User: The target is the Type II toxin-antitoxin system HicB family antitoxin, from Bacteria; the sequence may be one domain of it.
Target sequence: MTTKSRPKSLRLTAEVWKEGSMYTAYCRELDLASCGRTIEEAWNNLREVFQIFLKETSQKGTLKELLAEAGLMDQGDRIGRPEHFIGHLELPLPS
Starting binder, a 90-residue minibinder: GKLIAVILKIIAYMLKKNREVPPSALKHMAKRLLKAIEEEGTSIEDVAEKLRKAIERIRKHTNISDDEMKILEEKVDRLIEALKEFEKEQ

Computed backbone of the complex, before any changes:
Amino acid sequence: MTTKSRPKSLRLTAEVWKEGSMYTAYCRELDLASCGRTIEEAWNNLREVFQIFLKETSQKGTLKELLAEAGLMDQGDRIGRPEHFIGHLELPLPS
Amino acid sequence: GKLIAVILKIIAYMLKKNREVPPSALKHMAKRLLKAIEEEGTSIEDVAEKLRKAIERIRKHTNISDDEMKILEEKVDRLIEALKEFEKEQ
Repeated sequence: MTTKSRPKSLRLTAEVWKEGSMYTAYCRELDLASCGRTIEEAWNNLREVFQIFLKETSQKGTLKELLAEAGLMDQGDRIGRPEHFIGHLELPLPS
Repeated sequence: GKLIAVILKIIAYMLKKNREVPPSALKHMAKRLLKAIEEEGTSIEDVAEKLRKAIERIRKHTNISDDEMKILEEKVDRLIEALKEFEKEQ
């Protein structure tokens, strides 16, 4: 059992984009979203959403199962999606 | 006691926190909730009742104004409509 004496972190990804006068933030690993009037607000609201999720699912004893179902695995000092690479591709537009 | 209760708490938080909710954020909230409804074998009607009860508790536990409460209820209605629309697409 385990690693109860060592803190572990949870690594998630977030996308934030502008939508009219608001920003939407989205985490695909957990299918959770937030919004705000600025990028920072949307991001911080998403962090609060994660805190609620972690607290409530931990109290219900379902957190570990839900993270595993989302493909988030123990990677040593953190729990996250294994072999997960993020980047942007730039392609020329056709004439 | 399942994921639905957690998702509803998150949704209530977000709807109360933001006076305006962009269509994409509402759409993702609805899709996440519908997925949980289907996985747990319950209904949109049951979940809508639970969401409205959660919203009423906000009225009782906070100093929310009648105007702010009306706006919150309108956002809940939009969410429930989105749930029904997504269910039909399946």
Structures and binding changes alike are computed by a model from predicted interfaces, not measured. The first round is L3I/S24D, with Leu3 on the binder's helix 1 and Ser24 at the start of its helix 2. How does the pair fare against the starting design?

Advisor: It ranks far lower, so the starting design remains the incumbent. In that design, the binder's Leu3 rests against the target's Leu66. Its Ser24 touches the target's Trp17 and Thr24 and hydrogen-bonds to the target's Glu19 through both backbone and side chain. With the pair in place, the model no longer settles on a reliable placement, so there are no new contacts to read. Asp24 would bring a negative charge towards the negative Glu19, a likely source of trouble, whereas Leu to Ile is a mild change. Still, the two substitutions came together, and this round can't divide the blame.

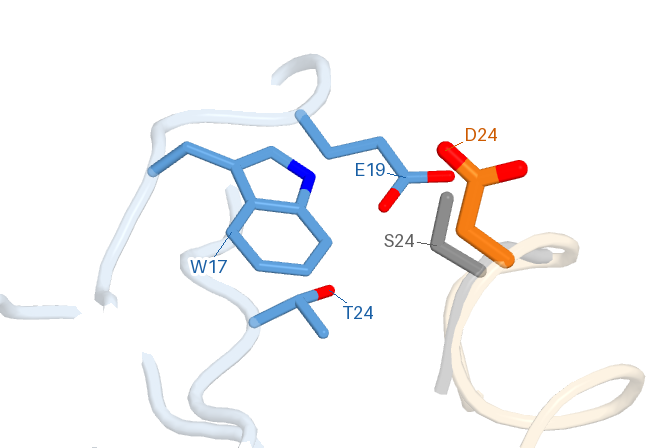
S24D beside the target's Trp17, Glu19 and Thr24, with the old side chain in gray, the new one in orange, the target in blue, and the variant laid onto the earlier design's pose. Here and below, any dashes link polar atoms that lie close in one sampled model; the text goes by what most predictions agree on, which may be fewer bonds.

User: Next is N18H/P23G. Asn18 is in the loop after helix 1, and Pro23 opens helix 2. What happens?

Advisor: Predicted affinity falls, and neither substitution is kept. Asn18 starts out touching the target's Cys35. His18 keeps that contact and adds side-chain hydrogen bonds to Cys35's backbone and to the target's Asn45. Pro23 rests against the target's Glu19, while Gly23 reaches Glu19 only through a backbone hydrogen bond. Elsewhere, the binder's Tyr13 and Lys17 gain polar links to the target's Glu48, and Lys17 also bonds to Asn45. In exchange, Ile10 loses the target's Leu32, Met14 loses Asn45 and Ser24 loses Thr24. One inference is that the added polar links don't make up for the lost packing, but the result belongs to the pair.

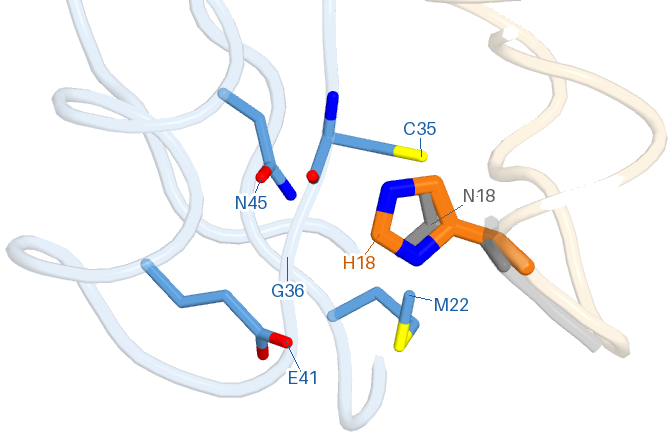
N18H near the target's Met22, Cys35, Gly36, Glu41 and Asn45.

User: Now S24D alone, on the same incumbent?

Advisor: The calculation strongly disfavors it, and Ser24 stays. This round isolates the substitution: S24D is enough by itself to cause a large predicted loss. The serine's links to the target's Glu19, and its contacts with Trp17 and Thr24, can't be traced in the variant, because the model again finds no dependable placement. The likely reason is charge, with a negative aspartate facing a negative glutamate. What L3I does alone remains unknown.

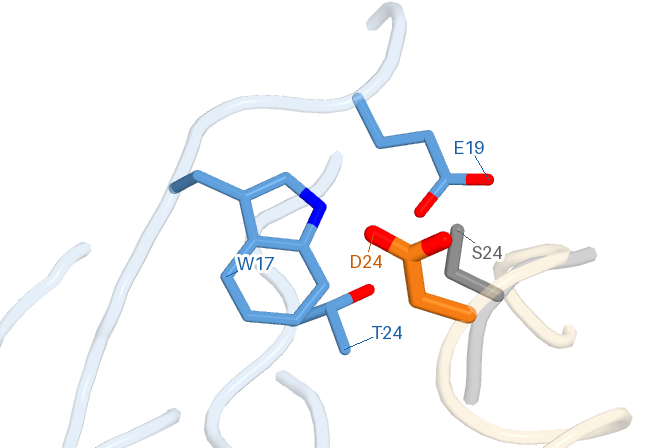
S24D as a single substitution, laid onto the earlier design's pose, with the target's Trp17, Glu19 and Thr24.

User: Then L3S/I10R, both on helix 1?

Advisor: The modelled interface deteriorates badly, and the incumbent is unchanged. Ile10 sits among greasy target residues: Leu32, Val49, Ile52 and Phe53. Leu3 lies further along the helix, against the target's Leu66. The model can't place the double variant reliably, so neither new side chain has contacts to compare. Arginine is large and charged, which probably suits a nonpolar pocket poorly. Ser3 is also smaller and more polar than leucine, so its share of the loss is open.

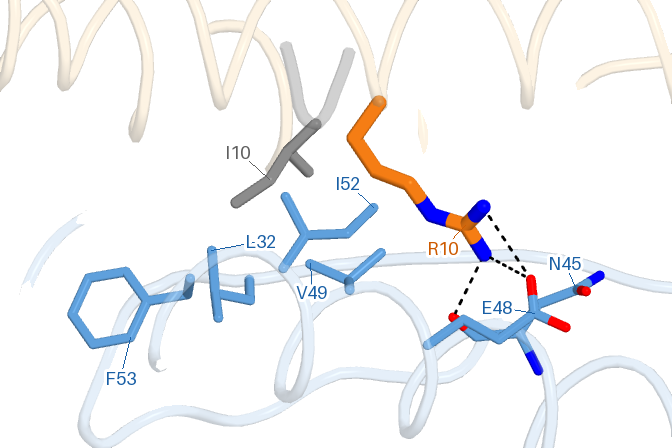
I10R facing the target's Leu32, Asn45, Glu48, Val49, Ile52 and Phe53.

User: What about K17P, near the end of helix 1?

Advisor: It is predicted to weaken binding by a wide margin, and Lys17 is retained. Lys17 touches the target's Asn45; Pro17 has no steady contact with the target. The binder's Asn18 and Ala25 both lose the target's Cys35, while Tyr13 picks up a hydrogen bond to Asn45. Proline lacks the backbone hydrogen that helices use for their internal bonding, so it may disturb the end of helix 1 and the loop that follows.

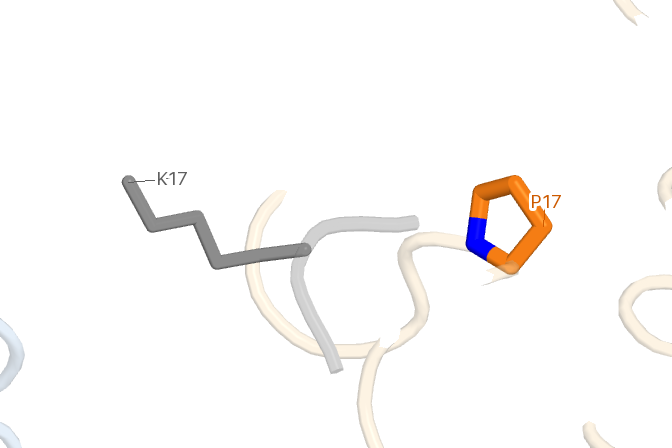
K17P, with the old binder laid onto the new pose; no target residue is close enough to be drawn.

User: L3Q on its own?

Advisor: It ranks about level with the incumbent, and the substitution isn't carried forward. Gln3 still rests against the target's Leu66, as Leu3 did. Away from the site, the binder's Met14 and Ala25 lose contact with the target's Cys35, with little predicted effect overall. Glutamine is polar but close to leucine in length, which may be why it still reaches Leu66. Position 3 therefore tolerates at least this polar side chain, though that doesn't clear the shorter serine tried earlier.

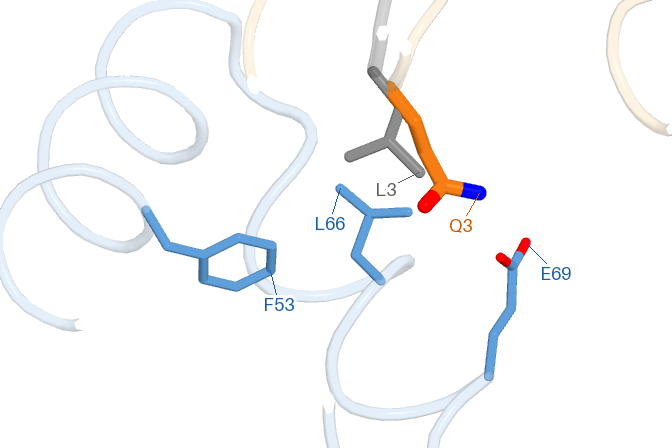
L3Q near the target's Phe53, Leu66 and Glu69.

User: Back to position 24, this time with S24F?

Advisor: Predicted affinity drops sharply, and Ser24 remains in place. As with aspartate, the model gives no trustworthy placement, so the serine's bonds to the target's Glu19 have no readable replacement. Phenylalanine brings no charge, so repulsion can't be the reason here. It is much bulkier than serine, though, and its side chain can't hydrogen-bond to Glu19. Taken with S24D, this suggests that the spot suits something small, polar and uncharged.

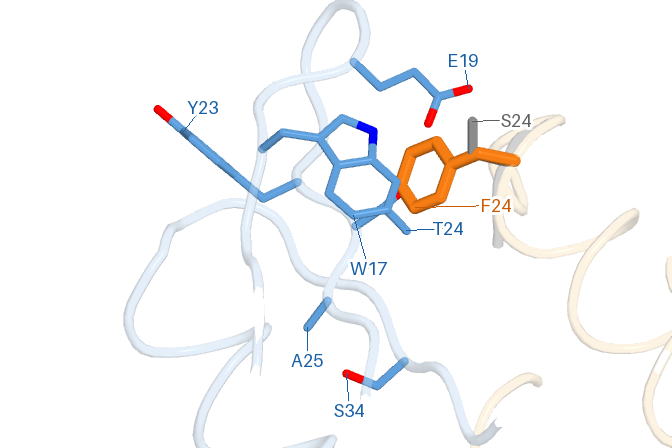
S24F laid onto the earlier design's pose, with the target's Trp17, Glu19, Tyr23, Thr24, Ala25 and Ser34.

User: N18Q/P22V, both in the loop between helices 1 and 2?

Advisor: This pair falls far behind the incumbent and is dropped. The local contacts don't reveal why. Gln18 touches the target's Ser34 and Cys35 and hydrogen-bonds to Cys35's backbone. Val22 keeps the same neighbors as Pro22, namely the target's Glu19, Met22 and Cys35. The losses lie nearby: the binder's Met14 leaves Cys35 and Asn45, and Lys17 leaves Asn45. His28 gains the target's Ala33, but the binder's Arg19 ends up close to the target's Arg37, where like charges should repel. That may contribute, but neither substitution can be singled out.

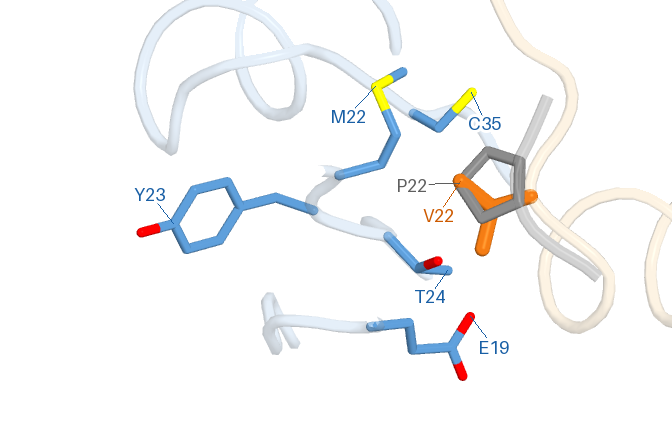
P22V near the target's Glu19, Met22, Tyr23, Thr24 and Cys35.

User: N18H returns with a different partner, as N18H/P23D. How does it do?

Advisor: It ranks far lower, so Asn18 and Pro23 both stay. The model offers no reliable placement, and the contacts that His18 made in the earlier pairing can't be confirmed here. The comparison is still useful. With N18H held constant, Asp23 fares worse than Gly23 did. Pro23 sits against the target's Glu19, so a second negative charge there is a plausible cause, much as at position 24.

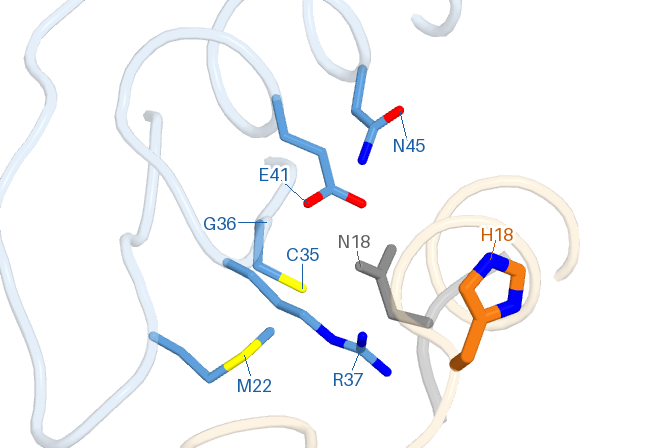
N18H laid onto the earlier design's pose, near the target's Met22, Cys35, Gly36, Arg37, Glu41 and Asn45.

User: P23H/R32D, both on helix 2?

Advisor: The calculation disfavors it heavily, and the incumbent stands. Arg32 lies against the target's Asp31, and its side chain hydrogen-bonds to the backbone of the target's Leu30. Pro23 touches the target's Glu19. Neither replacement has a dependable placement. R32D swaps a positive charge for a negative one beside Asp31, which would be expected to repel. P23H changes at the same time, so its part in the loss is unresolved.

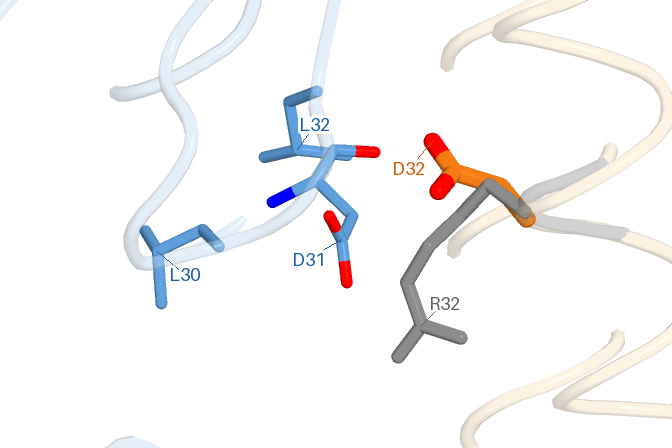
R32D laid onto the earlier design's pose, near the target's Leu30, Asp31 and Leu32.

User: Y13H/E39R, with Tyr13 on helix 1 and Glu39 towards the end of helix 2?

Advisor: The pair ranks higher and becomes the new incumbent, so both substitutions are carried forward. His13 keeps Tyr13's contacts with the target's Glu48 and Ile52 and adds a hydrogen bond to Glu48. Glu39 had no steady contact with the target, whereas Arg39 forms salt bridges with the target's Glu65 and Glu69 and touches Leu66. The binder's Lys17 also gains a salt bridge with Glu48, Val21 reaches Cys35, and Met29 reaches Leu32. Met14 gives up Cys35, Asn45 and Val49. Placing a positive arginine by two glutamates probably helps, but the round doesn't separate its effect from that of histidine.

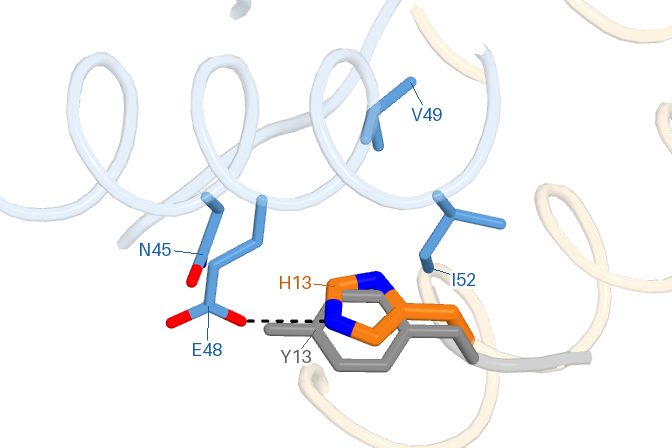
Y13H near the target's Asn45, Glu48, Val49 and Ile52.

User: On that new incumbent, M29N in helix 2?

Advisor: Little changes in the prediction, and Met29 is kept. Met29 touches the target's Leu32 and Ala33. Asn29 gives up Leu32 but stays against Ala33 and hydrogen-bonds to its backbone through the side chain. Around it, Met14 regains the target's Cys35, while Val21 loses Cys35 and Ser24 loses Thr24. The new polar bond may roughly offset the lost nonpolar contact.

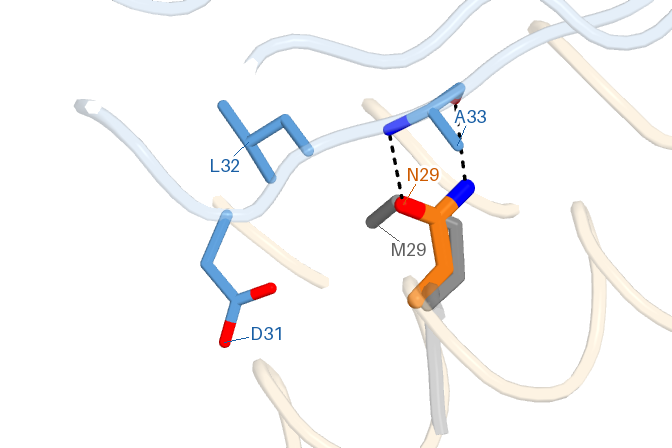
M29N near the target's Asp31, Leu32 and Ala33.

User: H13Y/P22A, which puts tyrosine back at position 13 and shortens the side chain at 22?

Advisor: The modelled interface gets worse, so His13 and Pro22 remain. Tyr13 matches His13 contact for contact, with the hydrogen bond to the target's Glu48 and the packing against Glu48 and Ile52 both intact. Ala22 keeps the target's Glu19 but loses Met22 and Cys35, as might be expected of a smaller side chain. Met29 also loses the target's Leu32 and Ala33, and Ser24 loses Thr24. Met14 gains Asn45 and Val49, and Lys17 gains Asn45. The contacts point more towards position 22 than 13, but the pairing leaves that unproven.

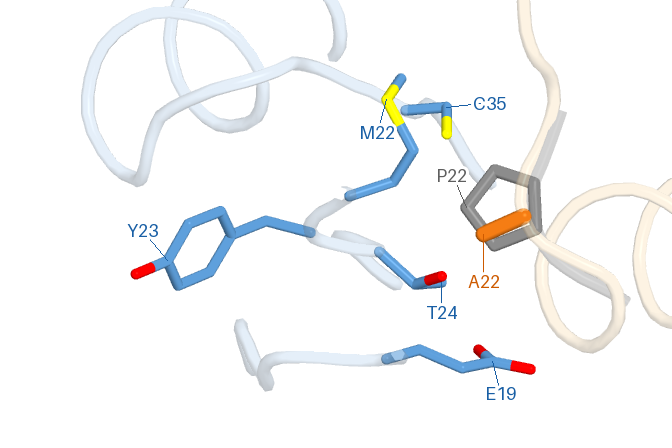
P22A near the target's Glu19, Met22, Tyr23, Thr24 and Cys35.

User: M14Y on helix 1?

Advisor: Binding is predicted to weaken greatly, and Met14 stays. A contact list alone would mislead here. In the incumbent, Met14 touches only the target's Ser34. Tyr14 touches Asn45, Glu48 and Val49, and its side chain hydrogen-bonds to Asn45's backbone and to Glu48. Meanwhile, the binder's Lys9 loses the target's Ile52, Asn18 loses its bond to Cys35's backbone, and Val21 loses Cys35. Tyrosine's greater bulk may come at its neighbors' expense, but these contacts don't fully explain so large a drop.

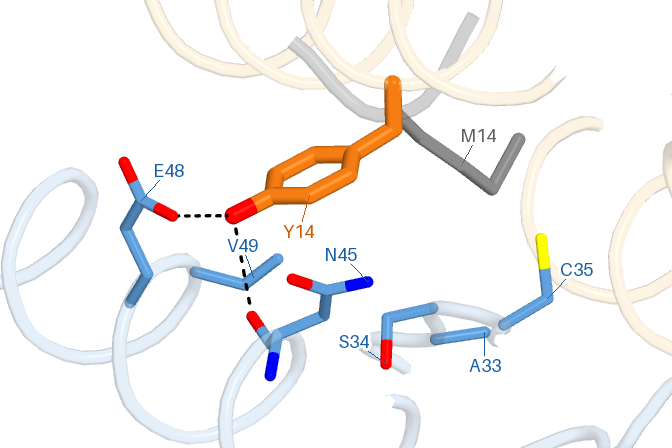
M14Y near the target's Ala33, Ser34, Cys35, Asn45, Glu48 and Val49.

User: L3M/R32E?

Advisor: This one ranks far below the incumbent, and nothing is carried over. Arg32 holds the backbone of the target's Leu30 and lies against Asp31 and Leu32; Leu3 rests on Leu66. The model can't place the variant with any assurance. Glu32, like Asp32 before it, would set a negative charge beside the target's Asp31, so repulsion is again the likely problem. Met3 is a milder, still nonpolar change, but it wasn't tested alone.

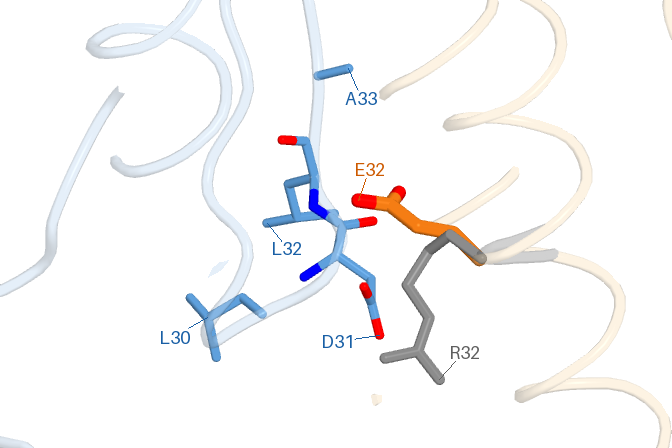
R32E laid onto the earlier design's pose, near the target's Leu30, Asp31, Leu32 and Ala33.

User: E20D, in the loop?

Advisor: The two designs are practically tied, and Glu20 is kept. Glu20 hydrogen-bonds to the target's Ser21 and touches Met22. Asp20 keeps Met22 but loses the bond, perhaps because its side chain is shorter. The prediction hardly registers the loss, so that hydrogen bond appears to matter little.

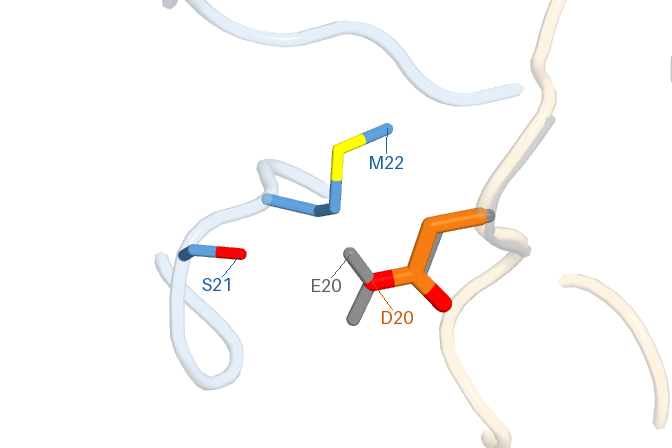
E20D near the target's Ser21 and Met22.

User: E81A, over on helix 4?

Advisor: There is no real difference in rank, and the incumbent is unchanged. Neither Glu81 nor Ala81 has a steady contact with the target. Removing a charge here leaves the interface as it was, which fits the flat result.

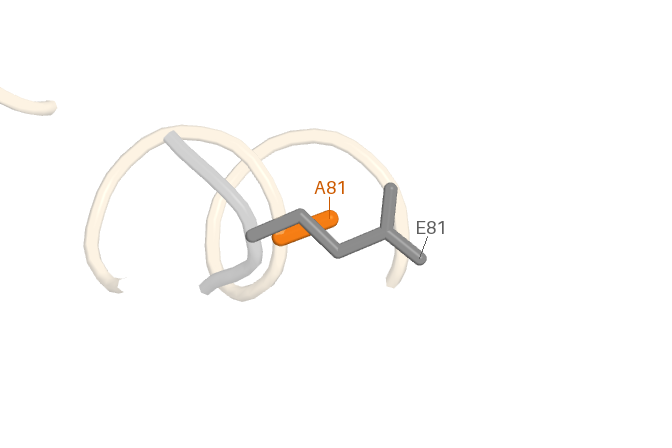
E81A on helix 4, with no target residue close enough to be drawn.

User: And its neighbor, A82M?

Advisor: It is favored by the calculation and becomes the incumbent, adding Met82 to His13 and Arg39. The contacts don't explain the gain. Neither Ala82 nor Met82 steadily touches the target, and the only listed change is that the binder's Ser24 loses the target's Thr24. The larger nonpolar side chain might act within the binder itself, but nothing here shows that.

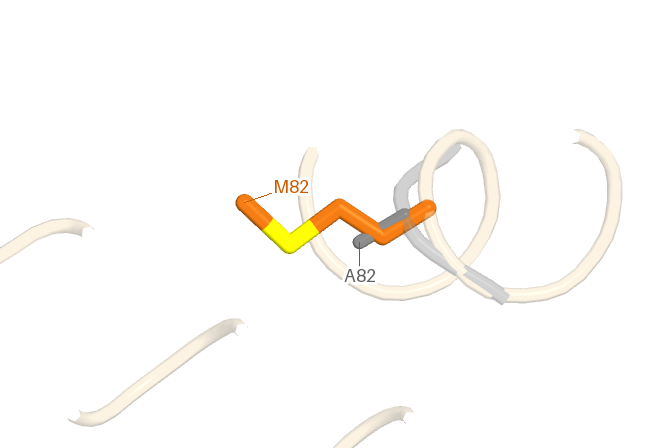
A82M on helix 4, with no target residue close enough to be drawn.

User: V6P/R32V, one substitution on helix 1 and one on helix 2?

Advisor: Predicted affinity falls, and the incumbent holds. Val6 touches the target's Phe53, Glu56, Thr57 and Lys60; Pro6 loses Phe53. Val32 still touches Asp31 but gives up Leu32 and the bond to Leu30's backbone, which valine's side chain can't make. Lys2 also loses Lys60, His13 loses its packing against Glu48, and Asn18 loses Met22. Met14 gains Asn45 and Val49, and Lys17 bonds to Asn45. Either substitution could plausibly do harm, and the pair doesn't say which matters more.

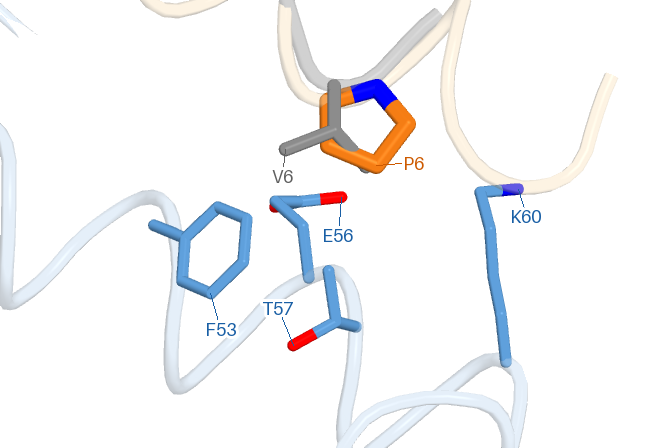
V6P near the target's Phe53, Glu56, Thr57 and Lys60.

User: Which design is best overall, then?

Advisor: The best is the starting design with Y13H/E39R/A82M, which is predicted to bind better than the start.
Best design: GKLIAVILKIIAHMLKKNREVPPSALKHMAKRLLKAIEREGTSIEDVAEKLRKAIERIRKHTNISDDEMKILEEKVDRLIEMLKEFEKEQ

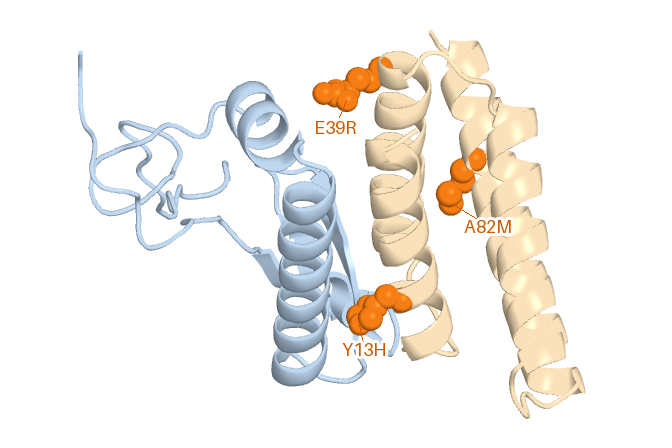
The whole complex, with the target in pale blue, the binder in pale orange, and the side chains that differ from the start as orange spheres.

User: What does this target want from a binder?

Advisor: The predictions favor two binder helices that combine a nonpolar core with well-placed charges. On helix 1, Val6 and Ile10 fill the greasy surface around the target's Leu32, Val49, Ile52 and Phe53. Nonpolar side chains look right there; arginine at 10 and proline at 6 both appeared in losing pairs. Position 3 is more forgiving, since glutamine does about as well as leucine against Leu66. Position 14 favors methionine over tyrosine, despite tyrosine's extra contacts.

The target's acidic residues call for positive or neutral polar partners. In the best design, Lys9 pairs with Glu56, Lys17 with Glu48, Lys35 with Asp31, and Arg39 with Glu65 and Glu69. Arg32 lies by Asp31, and every replacement tried there lost, though always alongside another substitution. His13 bonds to Glu48, but its advantage over tyrosine was never isolated.

Where helix 2 begins, small, uncharged Ser24 suits Glu19; aspartate and phenylalanine each fail badly alone. Proline is the safer choice at 22 and 23, although its replacements were tested only in pairs. Positions 20 and 29 tolerate the single changes tried.

What to avoid, then, is negative charge near Glu19 or Asp31, proline at position 17, and trust in contact lists alone. M14Y gains contacts and ranks far lower, while A82M touches nothing on the target and ranks higher.